The target, a winged helix-turn-helix domain-containing protein from Xanthomonadaceae: MPRKHQTEKLLTALRQRPMTAAEIWRELSIARASARVYDLRAAGYDIRSQEITVRNQDGEPCRVARYSLGSAQQSLIPSHPGRGVITQ

The starting binder, a nanobody: EVQLQASGGGLVQAGGSLRLSCAASGRTFSDYDMAWFRQAPGKEREFVTAIATDKVSTSYTDSVKGRFTISRDNAKNTVYLEMNSLKPEDTAVYYCATIRYIGGYFIVDSDGLQYWGQGTQVTVSS

The predicted pose of the binder on its target:
């Protein structure tokens, strides 16, 4: 199982736009988005989660995570271990 | 890219009916999940209803269930909104837009990938 490949693929995609777990699963073939997000955070990337509303076919609103890369460029200190690398 | 044109709005008495149309041009219409949103004066734009490319997966906000029906005709590149039992609180500008249906859910937040049509005014008098 190429976990490292999935992590790189997710990072590349998040540089382009925010994504929900369903998008990550269907567009990137990554079934466990939260685990790969954990791996990216452990590698020092600033991956943020925002709750957004989606709607199912019964019209029911649900709150889901949408993952994004933070713009943690610098107003913070990127030299600390485990801190985000600024991407763009 | 797709260009969208909403039409069919107007003035109607409470309890009345209207049918909105959203005509699409440009790229293949059948590739896009479609939605109606509305914005009343002084309020944020809100989700009304959506239909997926399969023509049967739909979603409706609670305040319109049983009164509004979304449908699509891919041969005419058109999405429809049948509005019945209209109420003054349905007064708004109605917009059609592309959205995403994935994993059993319609993603109703804007994410910068949606195409929006020009709005059409619906006014329901008491």
């Amino acid at each position: 199982m190429p976990r490292k490949h999935q992590t790189e693929k997710l990072l590349t995609a998040l540089r382009q736009r925010p994504m929900t777990a369903a998008e990550i699963w269907r567009e990137l073939s990554i079934a466990r988005a939260s685990a790969r997000v954990y791996d990216l955070r452990a590698a020092g990337y600033d991956i943020r989660s925002q709750e957004i509303t989606v709607r199912n076919q019964d019209g029911e609103p649900c709150r889901v995570a949408r993952y994004s890369l933070g713009s943690a460029q610098q107003s913070l200190i990127p030299s600390h271990p485990g801190r985000g690398v600024i991407t763009q | 890219e797709v260009q969208l044109q909403a039409s069919g709005g107007g003035l109607v008495q409470a309890g009345g009916s209207l049918r909105l149309s959203c005509a699409a041009s440009g790229r293949t219409f059948s590739d896009y999940d479609m939605a109606w949103f509305r914005q009343a004066p002084g309020k944020e734009r809100e989700f009304v209803t959506a239909i997926a490319t399969d023509k049967v997966s739909t979603s409706y906000t609670d305040s319109v269930k049983g009164r509004f029906t979304i449908s699509r005709d891919n041969a005419k590149n058109t999405v429809y909104l049948e509005m019945n039992s209209l109420k003054p609180e349905d007064t708004a500008v109605y917009y059609c837009a592309t959205i995403r249906y994935i994993g059993g859910y319609f993603i109703v937040d804007s994410d910068g990938l949606q195409y929006w049509g020009q709005g059409t005014q619906v006014t329901v008098s008491s």

The site spans a helical patch of the target, with Glu23, Arg26 and Glu27, and a stretch of strand and loop from Ile52 to Cys62. The binder's CDR3 loop reaches both, while its Phe47, Ser59 and Lys65 meet target Arg55, Asn56 and Asp58, respectively. Numbering is sequential along each chain and follows no antibody scheme.

All structures here are computed, so every effect on binding is a prediction, not a measurement. Each candidate is made from and compared with the parent, the best design up to that point.

## Gly104 and Tyr105

Binder Gly104 grazes target Arg55, Asn56 and Gln57, while Tyr105 lies against target Val54, Asn56 and Cys62. Does the binder attach better after Gly104Arg/Tyr105Trp?

No, it is predicted to attach far less well, and has no reliable pose. Both edits add bulk, and one brings positive charge near target Arg55, so either could disturb the loop.

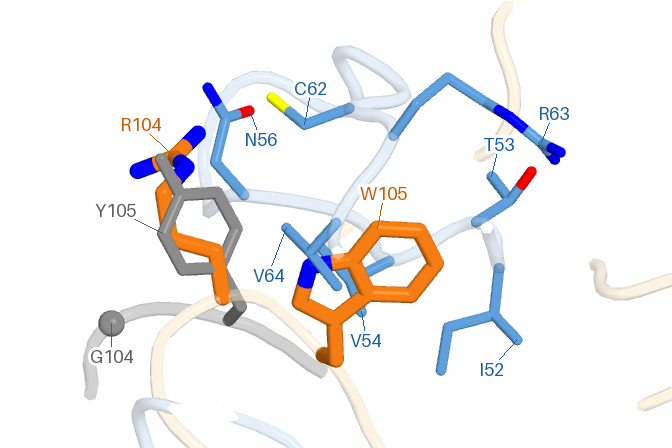
Gly104Arg/Tyr105Trp is laid onto the parent's pose near target Val54, Asn56 and Cys62, with old side chains gray, new ones orange and target residues blue. Only one of the repeated predictions is pictured each time, with dashes for its possible hydrogen bonds; some don't hold up in repeat predictions, and the text doesn't count them.

## Ile107

Binder Ile107 rests against target Glu23. Is the Ile107Ser version a better binder than the parent?

No, it is a much poorer one in the prediction, with no convincing placement. Small, polar serine probably cannot supply the nonpolar bulk that seats this part of CDR3.

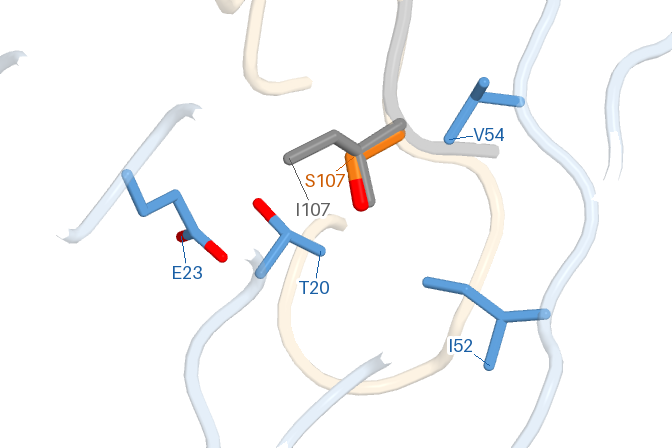
Ile107Ser is laid onto the parent's pose beside target Thr20, Glu23, Ile52 and Val54.

## Thr58

Binder Thr58, in CDR2, only brushes target Gln57. Does Thr58Ile raise, lower or preserve binding?

It lowers predicted binding and leaves the pose uncertain. The edit removes a hydroxyl, but so faint a contact does not explain the loss.

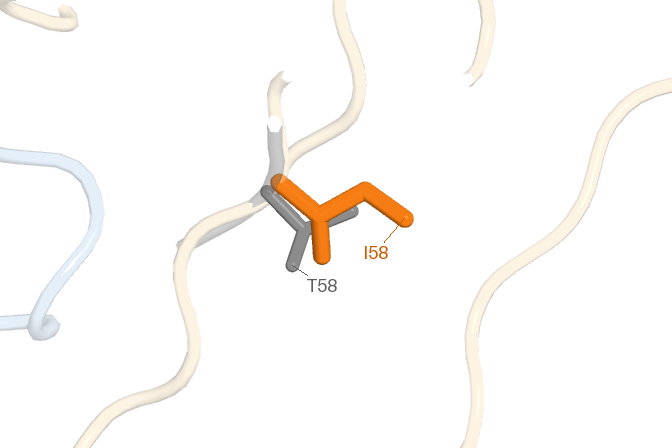
Thr58Ile is shown with no target residue near enough to draw.

## Arg100 and Tyr105

Binder Arg100 forms salt bridges with target Glu23 and Glu27, despite the like charge of target Arg17 nearby. Tyr105 covers target Val54, Asn56 and Cys62. Is binding increased, decreased or unchanged by Arg100Asn/Tyr105Leu?

Predicted binding is sharply decreased, and no dependable pose emerges. Asparagine is too short and lacks the charge to replace the salt bridges, a likely cause, though the leucine may contribute.

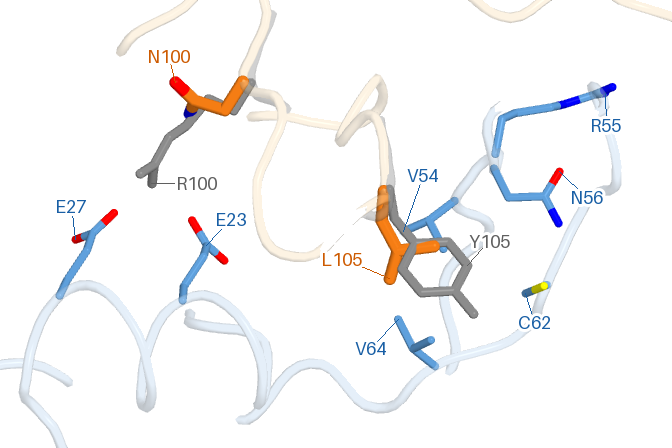
Arg100Asn/Tyr105Leu is overlaid on the parent's pose near target Glu23, Glu27, Val54 and Asn56.

## Ile102 and Asp109

Binder Ile102 sits against target Glu23, Arg26 and Glu27, and Asp109 touches target Ile52. Does Ile102Phe/Asp109Leu make the binder stickier?

No, it is modelled as far less sticky, without a settled position. The ring may crowd the helix, or the lost carboxylate may matter; the two effects cannot be separated.

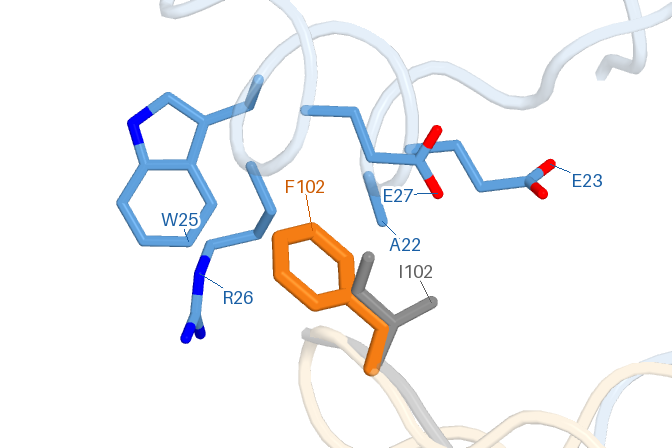
Ile102Phe is laid onto the parent's pose beside target Ala22, Glu23, Arg26 and Glu27.

## Ile102

Binder Ile102 leans on the target helix at Glu23, Arg26 and Glu27. Is Ile102Val expected to increase affinity?

Yes, an increase is expected, and this candidate becomes the parent. Val102 keeps target Glu23 and Arg26, gives up Glu27 and reaches Ala22. Being one carbon smaller, it probably nestles closer to the helix.

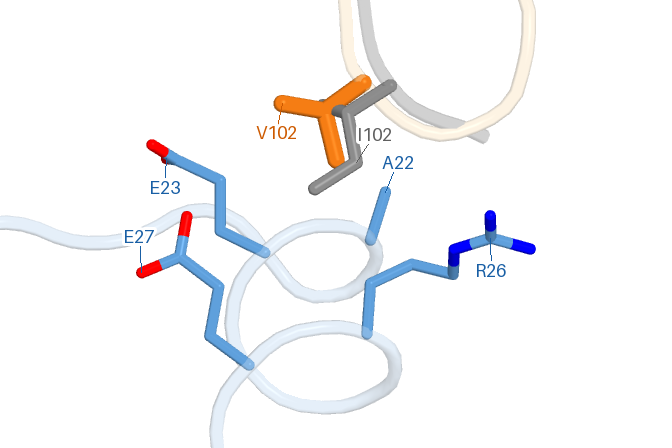
Ile102Val is shown with target Ala22, Glu23, Arg26 and Glu27.

## Tyr105

Binder Tyr105 now lies across target Val54, Arg55 and Asn56. Does the binder attach better after Tyr105Asn?

No, it is predicted to attach less well. Asn105 still touches target Val54 and Asn56 but loses Arg55. In this setting, the smaller side chain seems to give up surface without gaining a hydrogen bond.

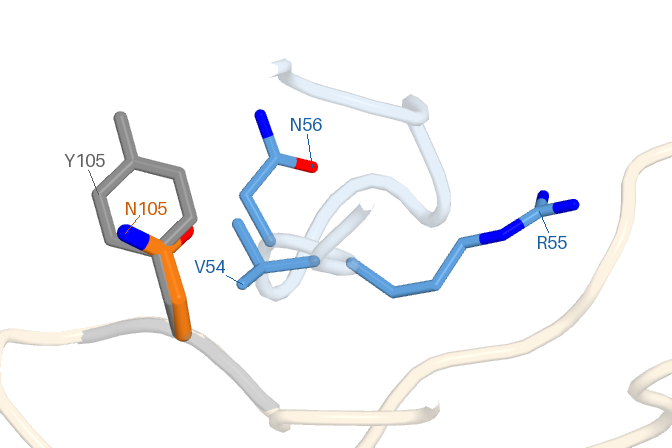
Tyr105Asn is shown by target Val54, Arg55 and Asn56, with the parent laid onto the new pose.

## Val108 and Gly112

Binder Val108 touches target Thr53 and Arg55, and its backbone hydrogen-bonds to that of Thr53. Gly112 has no lasting contact. Is the Val108Thr/Gly112Val version a better binder?

Yes, it is the better binder in the prediction, and both edits carry forward. Thr108 keeps the backbone pairing and the Arg55 contact, and trades packing against target Thr53 for another hydrogen bond to its backbone. Val112 meets target Arg66, while binder Ile107 lets go of target Glu23. The new hydroxyl, the added nonpolar surface or both may secure CDR3 along the strand.

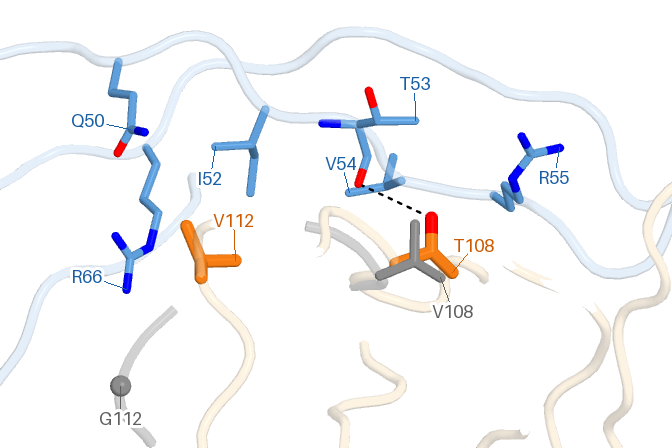
Val108Thr/Gly112Val is shown with target Ile52, Thr53, Arg55 and Arg66.

## Leu113

Binder Leu113 makes no consistent contact with the target. Does Leu113Ile raise, lower or preserve binding?

It raises predicted binding, giving a new parent. Ile113 also stays clear of the target, so contacts do not explain the gain. Branching nearer the backbone might help shape CDR3.

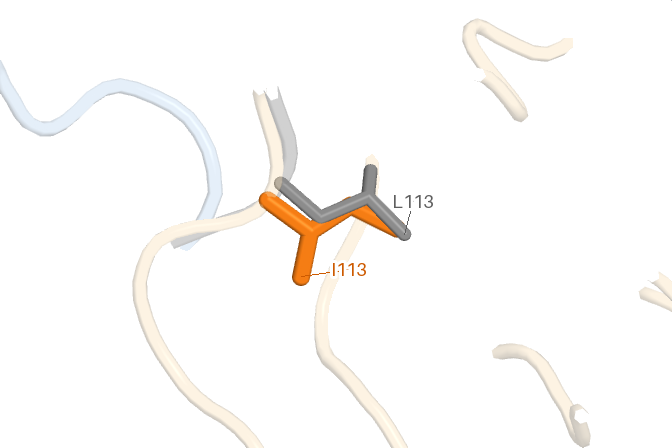
Leu113Ile is shown with the parent laid onto the new pose and no target residue close enough to draw.

## Val102, Tyr105 and Phe106

Binder Val102 touches target Glu23 and Arg26, Tyr105 spans target Val54 to Asn56, and Phe106 pairs backbones with target Arg55. Is binding increased, decreased or unchanged by Val102Ile/Tyr105Thr/Phe106Trp?

It is greatly decreased in the model, which finds no trustworthy pose. Returning to isoleucine undoes an earlier gain, and the other two edits may distort the backbone pairing, but their shares are unknown.

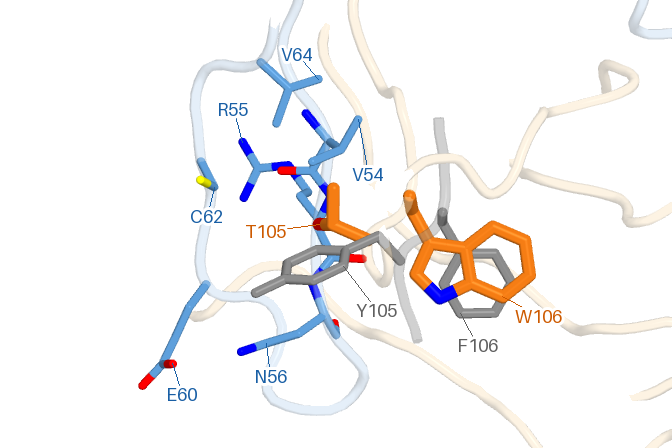
Tyr105Thr and Phe106Trp are overlaid on the parent's pose near target Val54, Arg55 and Asn56.

## Tyr32, Tyr105 and Asp111

Binder Tyr32, in CDR1, skims target Pro81, Tyr105 covers target Val54 to Asn56, and Asp111 grazes target Gln50. Does Tyr32Leu/Tyr105Asn/Asp111Ser make the binder stickier?

Yes, it is predicted to be stickier, and all three edits are kept. Leu32 has no regular contact, and Ser111 hydrogen-bonds to target Gln50. Asn105 touches target Val54 and Arg55 and now hydrogen-bonds to the backbone of Asn56. Since Tyr105Asn alone lost ground in an earlier parent, either the altered loop suits it or its companions outweigh its cost.

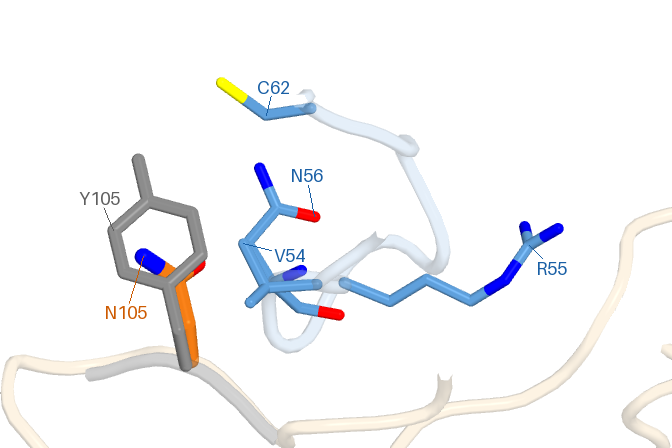
Tyr105Asn is shown with target Val54, Arg55, Asn56 and Cys62.

## Asn105 and Asp109

Binder Asn105 hydrogen-bonds to the backbone of target Asn56. Asp109 now lies against target Ile52 and Thr53, hydrogen-bonds to the Thr53 backbone and forms a salt bridge with target Arg63. Is Asn105Asp/Asp109Gln expected to increase affinity?

No, a large decrease is expected, with no credible pose. Aspartate lacks asparagine's hydrogen-bond donor, and neutral glutamine cannot keep the salt bridge. Either loss could be responsible.

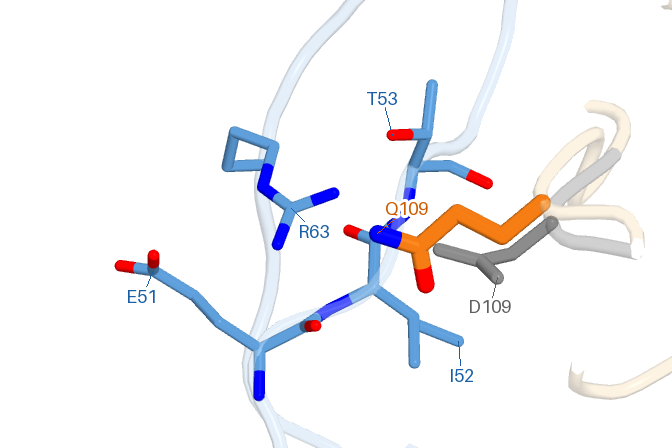
Asp109Gln is laid onto the parent's pose beside target Ile52, Thr53 and Arg63.

## Val112

Binder Val112 rests against target Ile52 and Arg66. Does the binder attach better after Val112Glu?

No, it attaches less well in the model. Glu112 keeps the Ile52 contact and gains a salt bridge with Arg66. However, binder Ser111 loses its bond to target Gln50, and Arg100 loses its packing against target Glu23 and its bridge to Glu27. The new charge pair apparently costs more elsewhere than it brings.

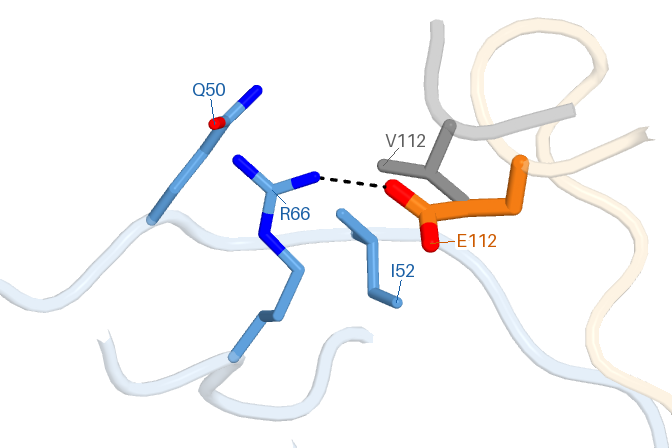
Val112Glu is shown with target Gln50, Ile52 and Arg66.

## Arg100 and Ser111

Binder Arg100 pairs with the charges of target Glu23 and Glu27, and Ser111 hydrogen-bonds to target Gln50. Is the Arg100Met/Ser111Phe version a better binder?

No, it is predicted to be far poorer and cannot be placed with confidence. Both edits replace polar partners with nonpolar side chains, probably weakening the hold on helix and strand together.

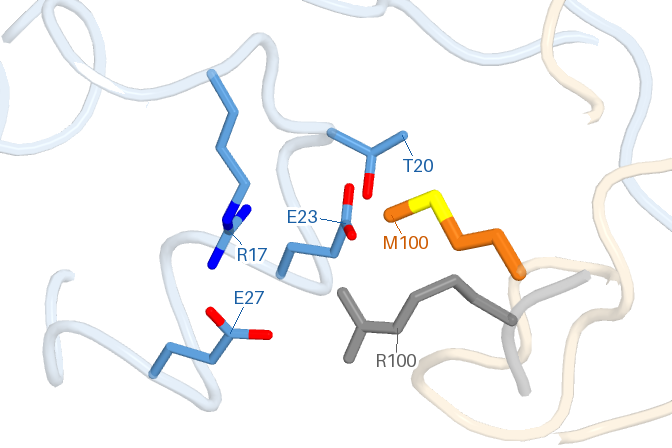
Arg100Met is overlaid on the parent's pose near target Arg17, Glu23 and Glu27.

## Ser59, Tyr101 and Ile107

Binder Ser59 hydrogen-bonds to the backbone of target Asn56, Tyr101 bonds to target Gln57, and Ile107 now touches target Val54. Does Ser59Val/Tyr101Arg/Ile107Leu raise, lower or preserve binding?

It lowers predicted binding steeply, leaving no reliable pose. Two hydrogen-bonding hydroxyls disappear and a nonpolar contact changes shape, so no single edit can be blamed.

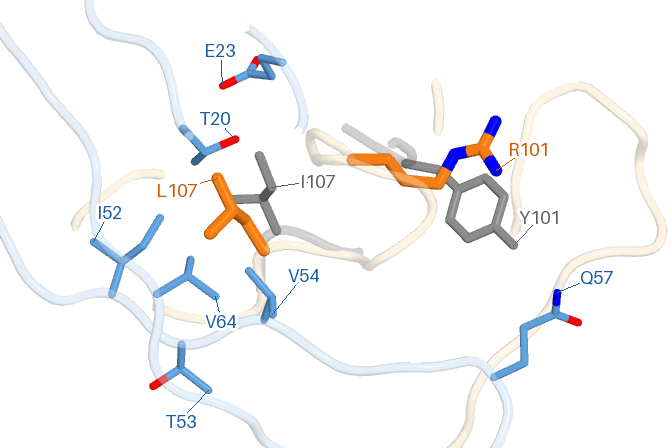
Tyr101Arg and Ile107Leu are laid onto the parent's pose near target Glu23, Val54 and Gln57.

## Phe106

Binder Phe106 makes a backbone-to-backbone hydrogen bond with target Arg55. Is binding increased, decreased or unchanged by Phe106Leu?

It is strongly decreased in the prediction, and the pose becomes doubtful. Leucine could make the same backbone bond, so the contacts alone do not explain this. The phenyl ring may hold CDR3 in the shape needed for pairing.

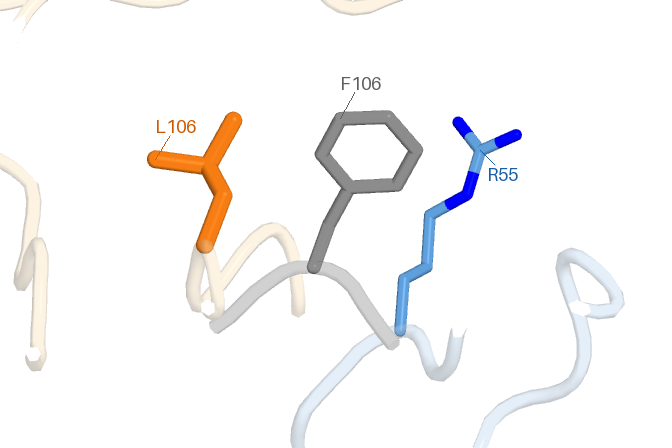
Phe106Leu is shown beside target Arg55.

## Val102, Asp109 and Val112

Binder Val102 meets target Ala22, Glu23 and Arg26. Asp109 bonds to target Thr53 and Arg63, and Val112 touches target Ile52 and Arg66. Does Val102Leu/Asp109Ser/Val112Ile make the binder stickier?

No, it is modelled as much less sticky, with no convincing pose. Losing the Arg63 salt bridge is a plausible cause, though either enlarged side chain could also crowd its site.

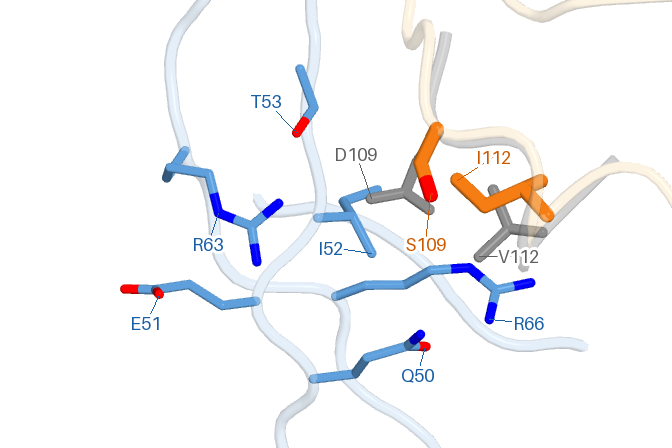
Asp109Ser and Val112Ile are overlaid on the parent's pose near target Ile52, Thr53, Arg63 and Arg66.

## Asp109

Binder Asp109 lies along target Ile52 and Thr53, bonding to the Thr53 backbone and pairing with the charge of Arg63. Is Asp109Phe expected to increase affinity?

No, a large decrease is expected, and no dependable placement remains. This lone edit shows that the position matters. A bulky, uncharged ring probably cannot stand in for the carboxylate.

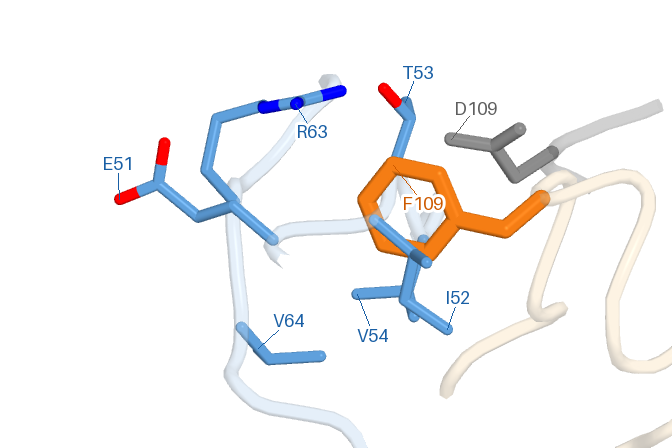
Asp109Phe is laid onto the parent's pose beside target Ile52, Thr53 and Arg63.

## Val56

Binder Val56, in CDR2, just brushes target Gln57. Does the binder attach better after Val56Thr?

No, it is predicted to attach about as before, so the parent stays. Thr56 makes the same glancing contact, and its similar shape probably changes little at the edge of the site.

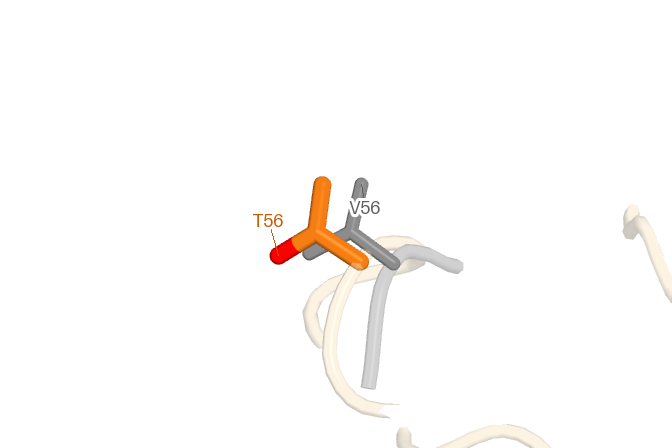
Val56Thr is shown with no target residue near enough to draw.

## What the target asks of a binder

The best design carries Tyr32Leu/Ile102Val/Tyr105Asn/Val108Thr/Asp111Ser/Gly112Val/Leu113Ile. It is predicted to bind far better than the starting nanobody, with a confidently modelled interface.

Its sequence: EVQLQASGGGLVQAGGSLRLSCAASGRTFSDLDMAWFRQAPGKEREFVTAIATDKVSTSYTDSVKGRFTISRDNAKNTVYLEMNSLKPEDTAVYYCATIRYVGGNFITDSSVIQYWGQGTQVTVSS

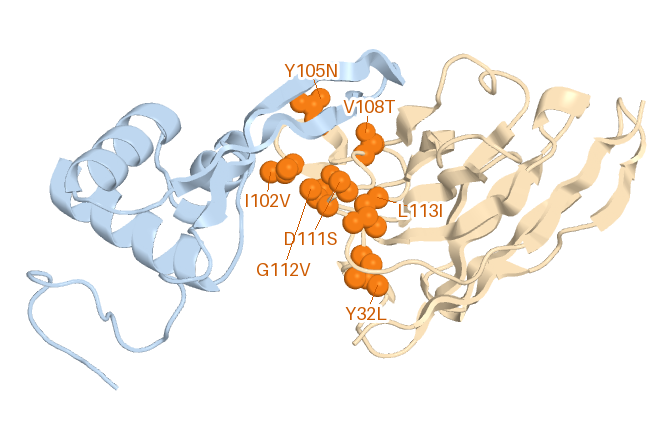
The final complex is shown with the target pale blue, the binder pale orange and side chains that differ from the start as orange spheres.

The predictions favor a CDR3 that holds both the target's helix and its strand. At the helix, they favor a positive charge at binder position 100, facing target Glu23 and Glu27, and a compact valine at 102. Along the strand, binder Phe106, Thr108 and Asp109 pair backbones with target Arg55 and Thr53. The favored side chains are phenylalanine at 106, isoleucine at 107 against target Val54, and aspartate at 109 for target Arg63.

Small polar residues at binder positions 105, 108 and 111 add hydrogen bonds, and valine at 112 covers target Ile52 and Arg66, though each was gained only alongside other edits. Isoleucine is favored at 113 without a steady contact. Binder Phe47, Ser59, Lys65 and Tyr101 hold target Arg55 to Asp58 in both the starting and final designs.

The predictions argue against Thr58Ile, Phe106Leu, Ile107Ser and Asp109Phe, and against combinations that remove the charge at 100 or 109 or enlarge 102. They also disfavor glutamate at 112, whose new salt bridge comes with the loss of contacts elsewhere.